Designing a minibinder against a peptidase M15A domain protein

A phenylalanine projects from a β-strand of the target, a peptidase M15A C-terminal domain-containing protein from Bacillota. The starting design, a 71-residue minibinder, pairs its first strand with this strand and lays its N-terminal loop against a neighbouring target loop.

Target sequence: MEKLDIQVFDGQITPHFNIKEFRCKANGEVLVNAAVIDHIRRLEKFRDWYGRPMLVNSGYRTPAYNKQIGGAANSYHIQGIAADIALPMAEFSGYTPARRNEFLNNIRDKWTQLCNADGLGGGVGFYNTFFHLDSRKTAAFWDERTK

Starting binder sequence: RIIVDKEVVEQMKKIAKKSAKSGKGSVIDNPAPLKDGEEAVTVRFPYKGKIRQFRLVFFDGKVTVEQIPLQ

In silico complex, binder last:
């Protein structure tokens, strides 16, 4: 049976997201399945509310790459349903601690709302320079700032 | 390179094999516009000396596989 070399010709999934933005940094591969597409649709709804560009620092990760960078063994990046989004540091760096918390809590609340609307709990992680959003079934939240 | 479900790859192979044998019998010349709630990815691969193009349409947790012209 002949091996197929399948390439993306048109990967624009939603108005603001092309599948290539979620490519694995190690090898450039993209993962596409129904769950990934639903995740990206949810990210588009988040983007509409968020009102800012969303730079995907990390999307799909191969299992090997995830291990290499110290990611959790059961990371949702491996399933293609997680995205690490850069914080708007020019704006965010100037916030007071209270304003930073408000900004991030609003992100958590919105992502949770969107996930709940689709029967999911969702995962949200806070970091110093980015936030993590994933489409997991059972809700999870963590705060890794200052680490 | 794109990673898709094994079943989708096998569908694309079957359709490409059919169209290679019969010319363009299974190619959809005028694919329907996407409906509300549908999302699509268009992919290409060489098969039997020709570039084949497919549209993968995702809706309600399911994928539909369509061979379409290169234009």
């Amino acid at each position: 049976m002949e091996k197929l070399d399948i390439q993306v010709f048109d990967g624009q999934i939603t108005p603001h997201f092309n599948i290539k933005e979620f490519r694995c940094k190690a090898n450039g591969e993209v993962l596409v399945n129904a769950a990934v597409i639903d995740h990206i649709r949810r990210l588009e709804k988040f983007r509409d509310w968020y009102g800012r560009p969303m730079l995907v620092n990390s999307g799909y990760r191969t299992p090997a790459y995830n291990k290499q960078i110290g990611g959790a063994a059961n990371s949702y990046h491996i399933q293609g349903i997680a995205a690490d989004i850069a914080l708007p540091m020019a704006e965010f760096s100037g916030y007071t601690p209270a304003r930073r918390n408000e900004f991030l809590n609003n992100i958590r609340d919105k992502w949770t709302q969107l996930c709940n609307a689709d029967g999911l709990g969702g995962g949200v992680g806070f970091y110093n320079t980015f936030f993590h959003l994933d489409s997991r079934k059972t809700a999870a939240f963590w705060d890794e700032r200052t680490k | 390179r794109i990673i898709v479900d094994k079943e989708v790859v096998e569908q694309m192979k079957k359709i490409a094999k059919k169209s290679a044998k019969s010319g363009k019998g299974s190619v959809i010349d005028n694919p329907a516009p996407l409906k509300d709630g549908e999302e699509a990815v268009t992919v290409r691969f060489p098969y039997k000396g020709k570039i084949r193009q497919f549209r993968l349409v995702f809706f309600d947790g399911k994928v539909t596989v369509e061979q379409i012209p290169l234009q």

However plausible, the structures and binding effects described here are computed, not measured. Each trial modifies the reference, the best design so far. Substituted residues are always the binder's, and the partners they touch are the target's.

The first trial changes arginine 1 to lysine, valine 41 to leucine and threonine 42 to asparagine. Arg1 hydrogen-bonds with Leu4, Gln7 and Val30; on the first strand, Val41 grazes a patch around Ile13, and Thr42 pairs with Phe9 and Asp10. Predicted affinity is much lower. Leu41 gains packing, but Lys1 keeps only the Val30 bond and Asn42 loses Asp10, losses that may outweigh the gain.

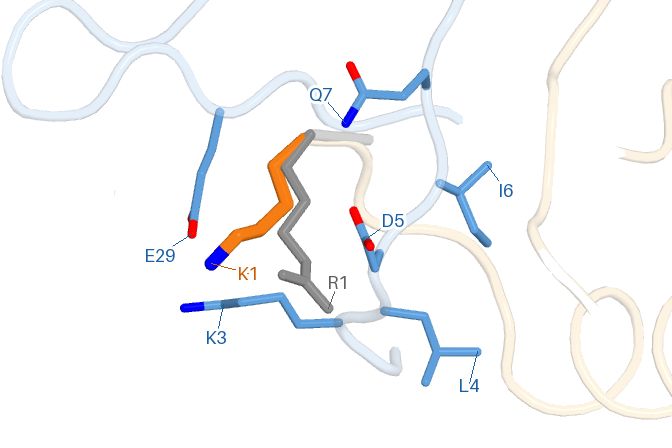
Arginine 1 to lysine near target Leu4, Gln7 and Glu29, with the old side chain gray, the new orange and target residues blue. Only one of the repeated predictions is pictured each time, with dashes for its possible hydrogen bonds; a bond that most other predictions lack is treated as absent in the text.

Next come isoleucine 2 to leucine, lysine 13 to leucine and glutamate 39 to lysine. Ile2 sits among Ile6, Val8, Val30 and Val32, helical Lys13 touches Leu4, and Glu39 forms a salt bridge with Arg41. Computed binding goes down sharply, and the binder cannot be placed reliably. Repulsion between Lys39 and target Arg41 may contribute.

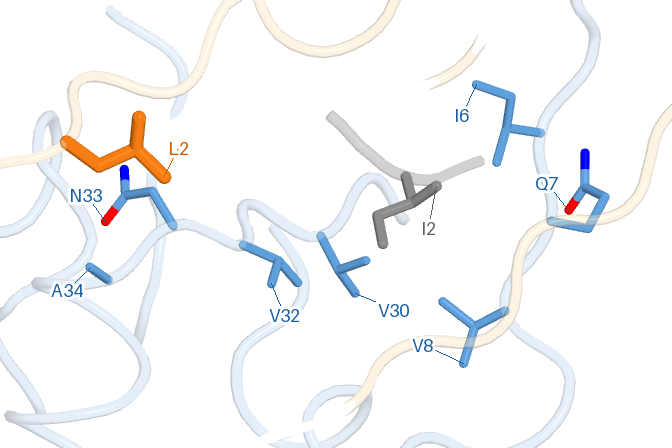
Isoleucine 2 to leucine, overlaid on the reference pose among target Ile6, Val8, Val30 and Val32.

Trial 3 changes arginine 44 to aspartate, at a strand position that makes a backbone bond with Gln7 and rests on Phe9. The variant is predicted to bind better and becomes the reference. Asp44 keeps both contacts, and binder Gln53 now also meets Phe9. The shorter side chain may leave more room around the ring.

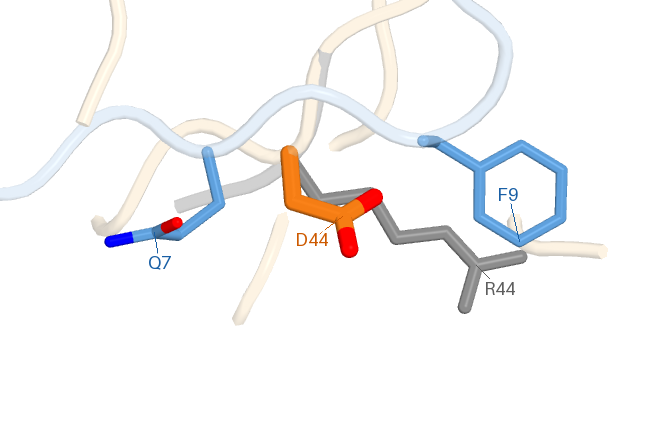
Arginine 44 to aspartate beside target Gln7 and Phe9.

Trial 4 combines valine 4 to methionine, valine 43 to phenylalanine and glutamine 53 to methionine. The original residues brush Val32, touch Ile6 and touch Phe9, respectively. Predicted affinity is far lower, with no dependable model of the complex. A ring at position 43 may crowd the paired strands, though its effect is not isolated.

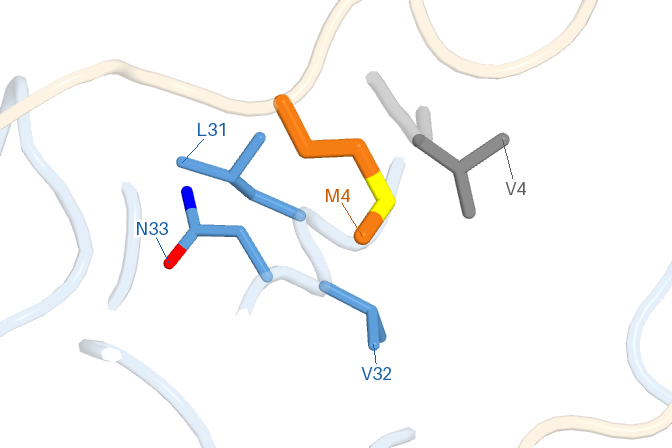
Valine 4 to methionine, overlaid on the reference pose near target Leu31, Val32 and Asn33.

Trial 5 changes proline 46 to arginine, where the first strand lies against Asp5 and Ile6. This design is predicted to bind much worse. Arg46 forms a salt bridge with Asp5, but the binder shifts and its Ile2 loses Gln7, Val8 and Val30. Here the charge pair apparently cannot offset the lost packing.

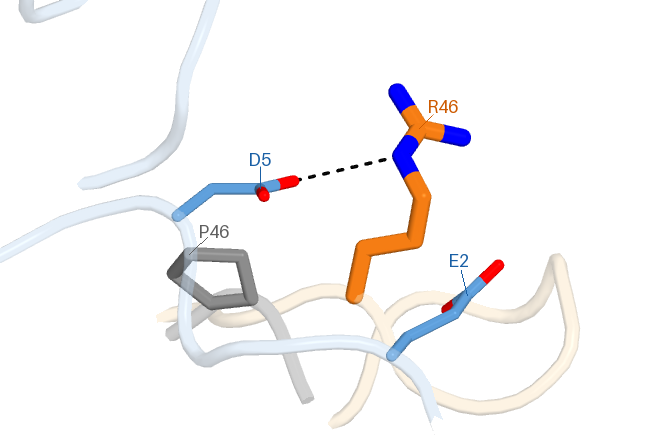
Proline 46 to arginine near target Glu2 and Asp5, with the old binder overlaid on the new pose.

Trial 6 alters two residues touching Phe9: threonine 42 to asparagine and glutamine 53 to glutamate. Computed binding goes down steeply. Asn42 retains threonine's contacts, but Glu53 hardly reaches the ring, and binder Ile2 switches its backbone bond from Ile6 to Leu4. More polar side chains may suit this aromatic surface poorly.

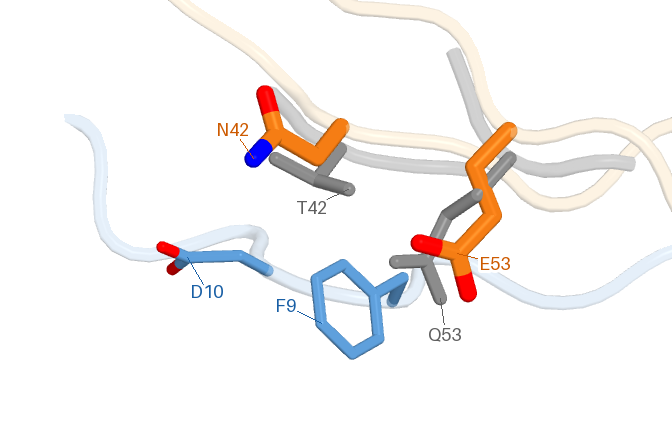
Threonine 42 to asparagine and glutamine 53 to glutamate beside target Phe9 and Asp10.

In trial 7 the substitutions are glutamate 39 to proline and alanine 40 to serine. Glu39 contacts Ile13, Ile37 and Arg41, while Ala40 skims Gln12 and Ile13. The result is much lower predicted affinity. Pro39 loses Ile13 and the salt bridge, and binder Ile2 again switches to Leu4. Leaving target Arg41 without this polar partner probably contributes.

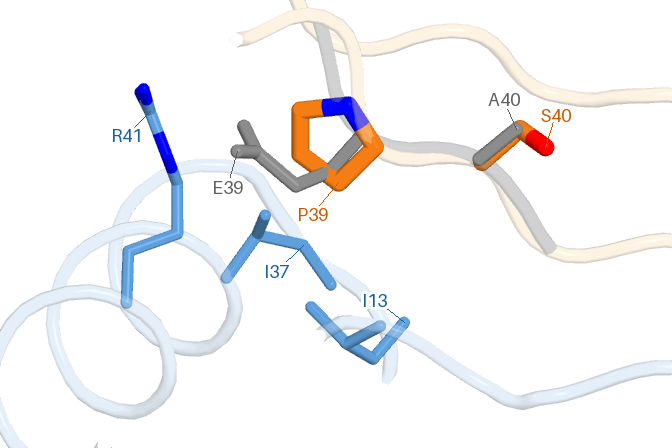
Glutamate 39 to proline and alanine 40 to serine near target Ile13, Ile37 and Arg41.

Trial 8 changes valine 4 to leucine, enlarging a loop residue in light contact with Val32. The binder is predicted to bind far worse. Leu4 presses on Val32 and gains a backbone bond with Glu2, but binder Ile2, Phe45 and Pro46 all lose some packing. The added bulk seems to be accommodated at their expense.

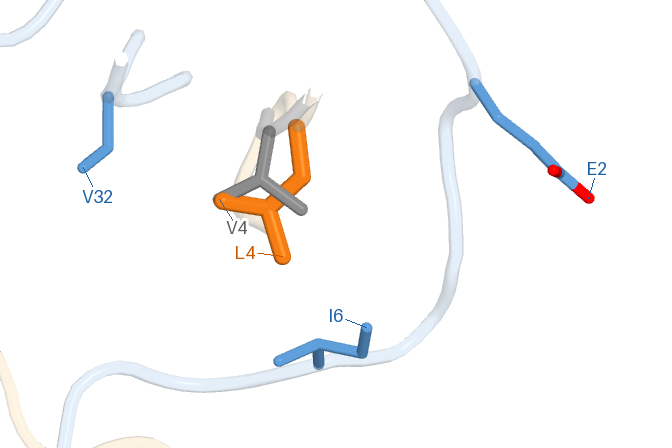
Valine 4 to leucine near target Glu2, Ile6 and Val32.

Trial 9 pairs arginine 1 to phenylalanine with valine 41 to lysine. In this reference, Arg1 forms a salt bridge with Glu29, and Val41 lies loosely by Val8, Ile13 and Val32. Computed binding goes down greatly, and the binder's placement is uncertain. Removing a charge pair and putting a charge among hydrophobic groups could both be costly.

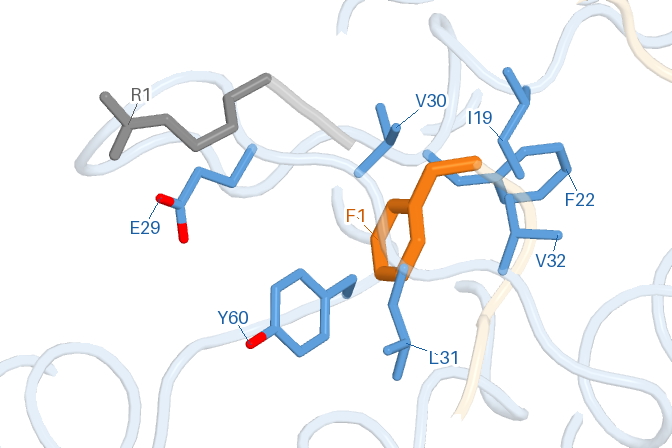
Arginine 1 to phenylalanine, overlaid on the reference pose near target Glu29, Val30 and Tyr60.

Trial 10 changes isoleucine 2 to leucine alone, within the target's cluster of Ile6, Val8, Val30 and Val32. Predicted affinity is essentially unchanged, and the reference stays. Leu2 loses Gln7 but keeps those hydrophobic partners, suggesting that the loss in trial 2 involved the other substitutions.

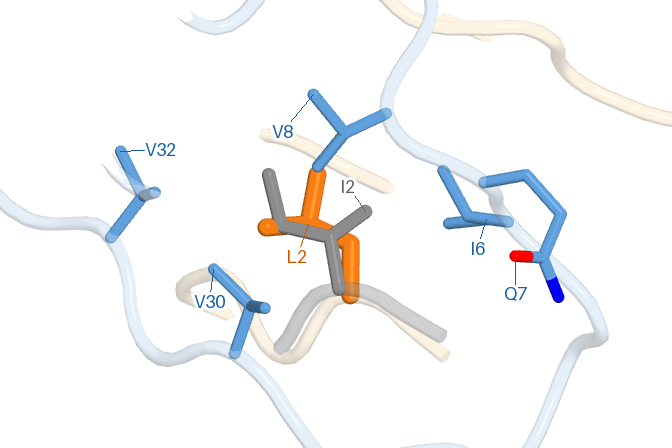
Isoleucine 2 to leucine among target Ile6, Val8, Val30 and Val32.

Trial 11 changes valine 4 to isoleucine, beside Val32, and glutamate 39 to phenylalanine, opposite Arg41. This variant is predicted to bind much worse. No reliable arrangement emerges, but the loop may again be crowded, and phenylalanine cannot supply the salt bridge.

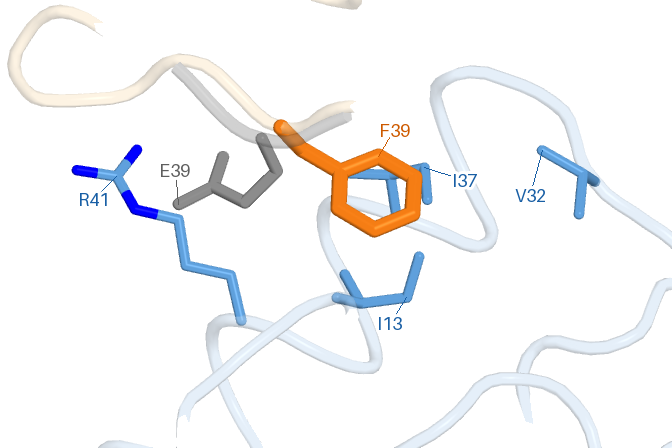
Glutamate 39 to phenylalanine, overlaid on the reference pose near target Ile13, Ile37 and Arg41.

Trial 12 combines isoleucine 2 to valine, isoleucine 15 to leucine and glutamate 39 to asparagine. Ile2 occupies the hydrophobic cluster, helical Ile15 has no persistent target contact, and Glu39 pairs with Arg41. Computed binding goes up, and all three substitutions enter the reference. Val2 keeps every partner except Val30. Asn39 retains glutamate's packing and hydrogen-bonds to both Arg41 and the Ile13 backbone. These bonds may more than replace the salt bridge, although no single substitution can be credited.

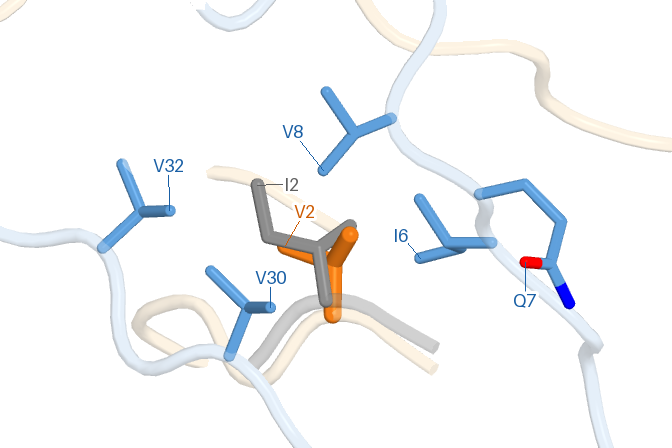
Isoleucine 2 to valine among target Ile6, Val8, Val30 and Val32.

Trial 13 changes valine 41 to tryptophan and phenylalanine 45 to leucine. Val41 now rests against Ile13, and Phe45 covers Leu4 and Ile6. Predicted affinity is far lower, and the complex is poorly defined. Tryptophan may overfill one site while leucine underfills the other.

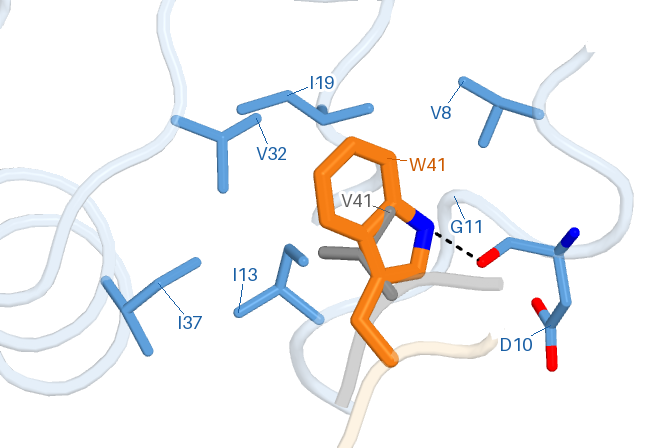
Valine 41 to tryptophan near target Val8, Ile13, Val32 and Ile37.

Trial 14 changes only valine 43 to tyrosine, where the strand touches Ile6. Computed binding goes down sharply, leaving no trustworthy pose. As with phenylalanine in trial 4, an aromatic ring is probably too large for this space.

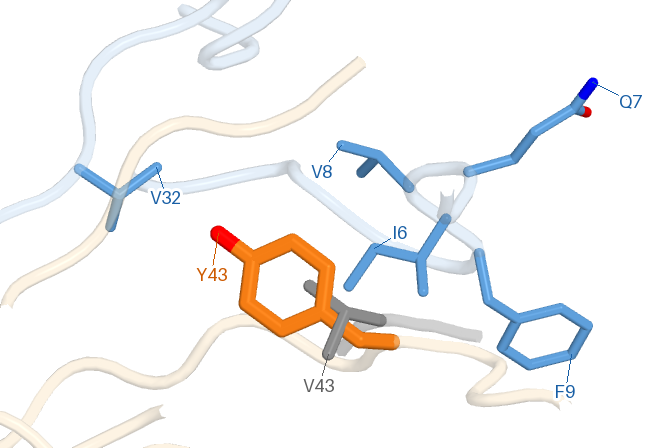
Valine 43 to tyrosine near target Ile6, Val8 and Val32.

Trial 15 joins threonine 42 to isoleucine with proline 46 to arginine. Thr42 lies against Phe9 and Asp10, and Pro46 against Asp5. Predicted affinity is higher, making this the reference. Ile42 keeps threonine's contacts, Arg46 adds a backbone bond and a salt bridge with Asp5, and the binder's helix meets Leu4 and Ile6. Isoleucine favors strands and suits an aromatic neighbour, so it may hold the pairing in place. That, or the substitutions from trial 12, could explain why Arg46 fares differently than in trial 5.

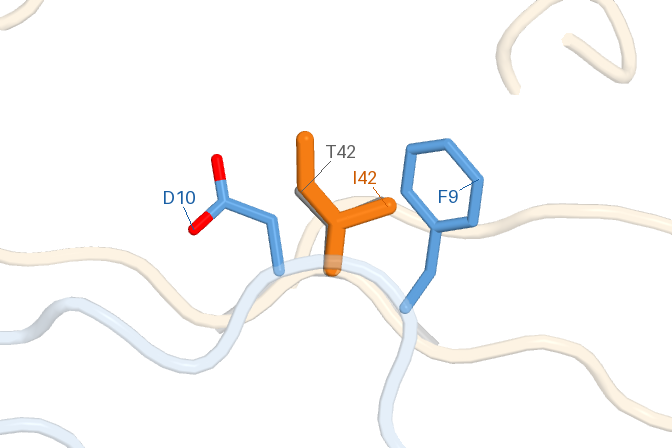
Threonine 42 to isoleucine beside target Phe9 and Asp10.

Trial 16 changes valine 2 to leucine, isoleucine 42 to asparagine and aspartate 44 to arginine. Val2 sits in the hydrophobic cluster, and the other two flank Phe9. The design is predicted to bind far worse. The backbone bonds persist, Leu2 reaches Val30 and Asn42 adds a hydrogen bond to Asp10, so the contacts explain little. Asparagine's weak preference for strands and the reversal of trial 3 may both matter.

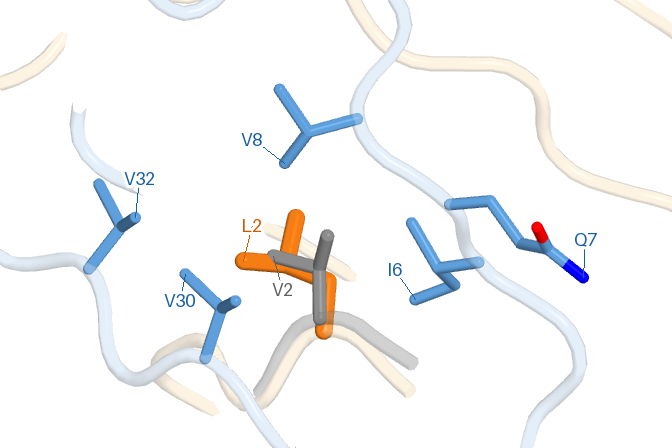
Valine 2 to leucine among target Ile6, Val8, Val30 and Val32.

The best design overall comes from trial 15 and is predicted to bind far better than the start. It carries Val2, Leu15, Asn39, Ile42, Asp44 and Arg46.

Final binder sequence: RVIVDKEVVEQMKKLAKKSAKSGKGSVIDNPAPLKDGENAVIVDFRYKGKIRQFRLVFFDGKVTVEQIPLQ

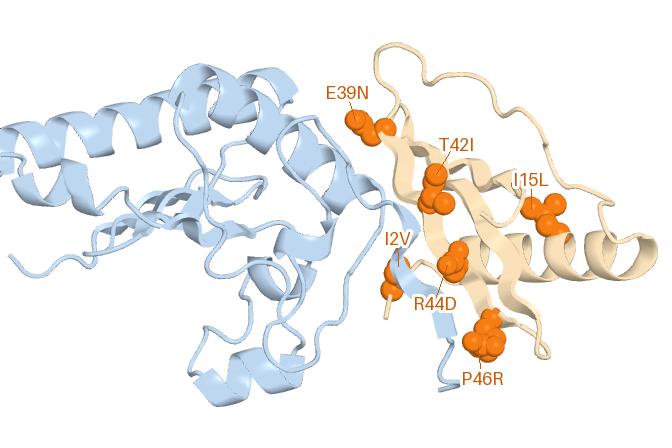
The final complex, with the target pale blue, the binder pale orange and side chains that differ from the start as orange spheres.

The predictions favor a binder whose positions 42, 44 and 46 pair through the backbone with the target strand from Asp5 to Asp10, while positions 1 to 3 bond with target Ile6, Val30 and Val32. They favor an aliphatic residue at 2, compact valines at 4, 41 and 43, and isoleucine at 42 with aspartate at 44 around target Phe9. Position 39 does best with a hydrogen-bond acceptor for target Arg41. The best design also keeps Arg1 opposite target Glu29, and Phe45 and Phe58 on hydrophobic patches; Arg46 suits target Asp5 only in some backgrounds. The predictions argue against extra bulk at 4 and aromatic rings at 43. Less certainly, because these were tried only in combination, they disfavor larger residues at 41, asparagine at 42, and lysine, proline or phenylalanine at 39.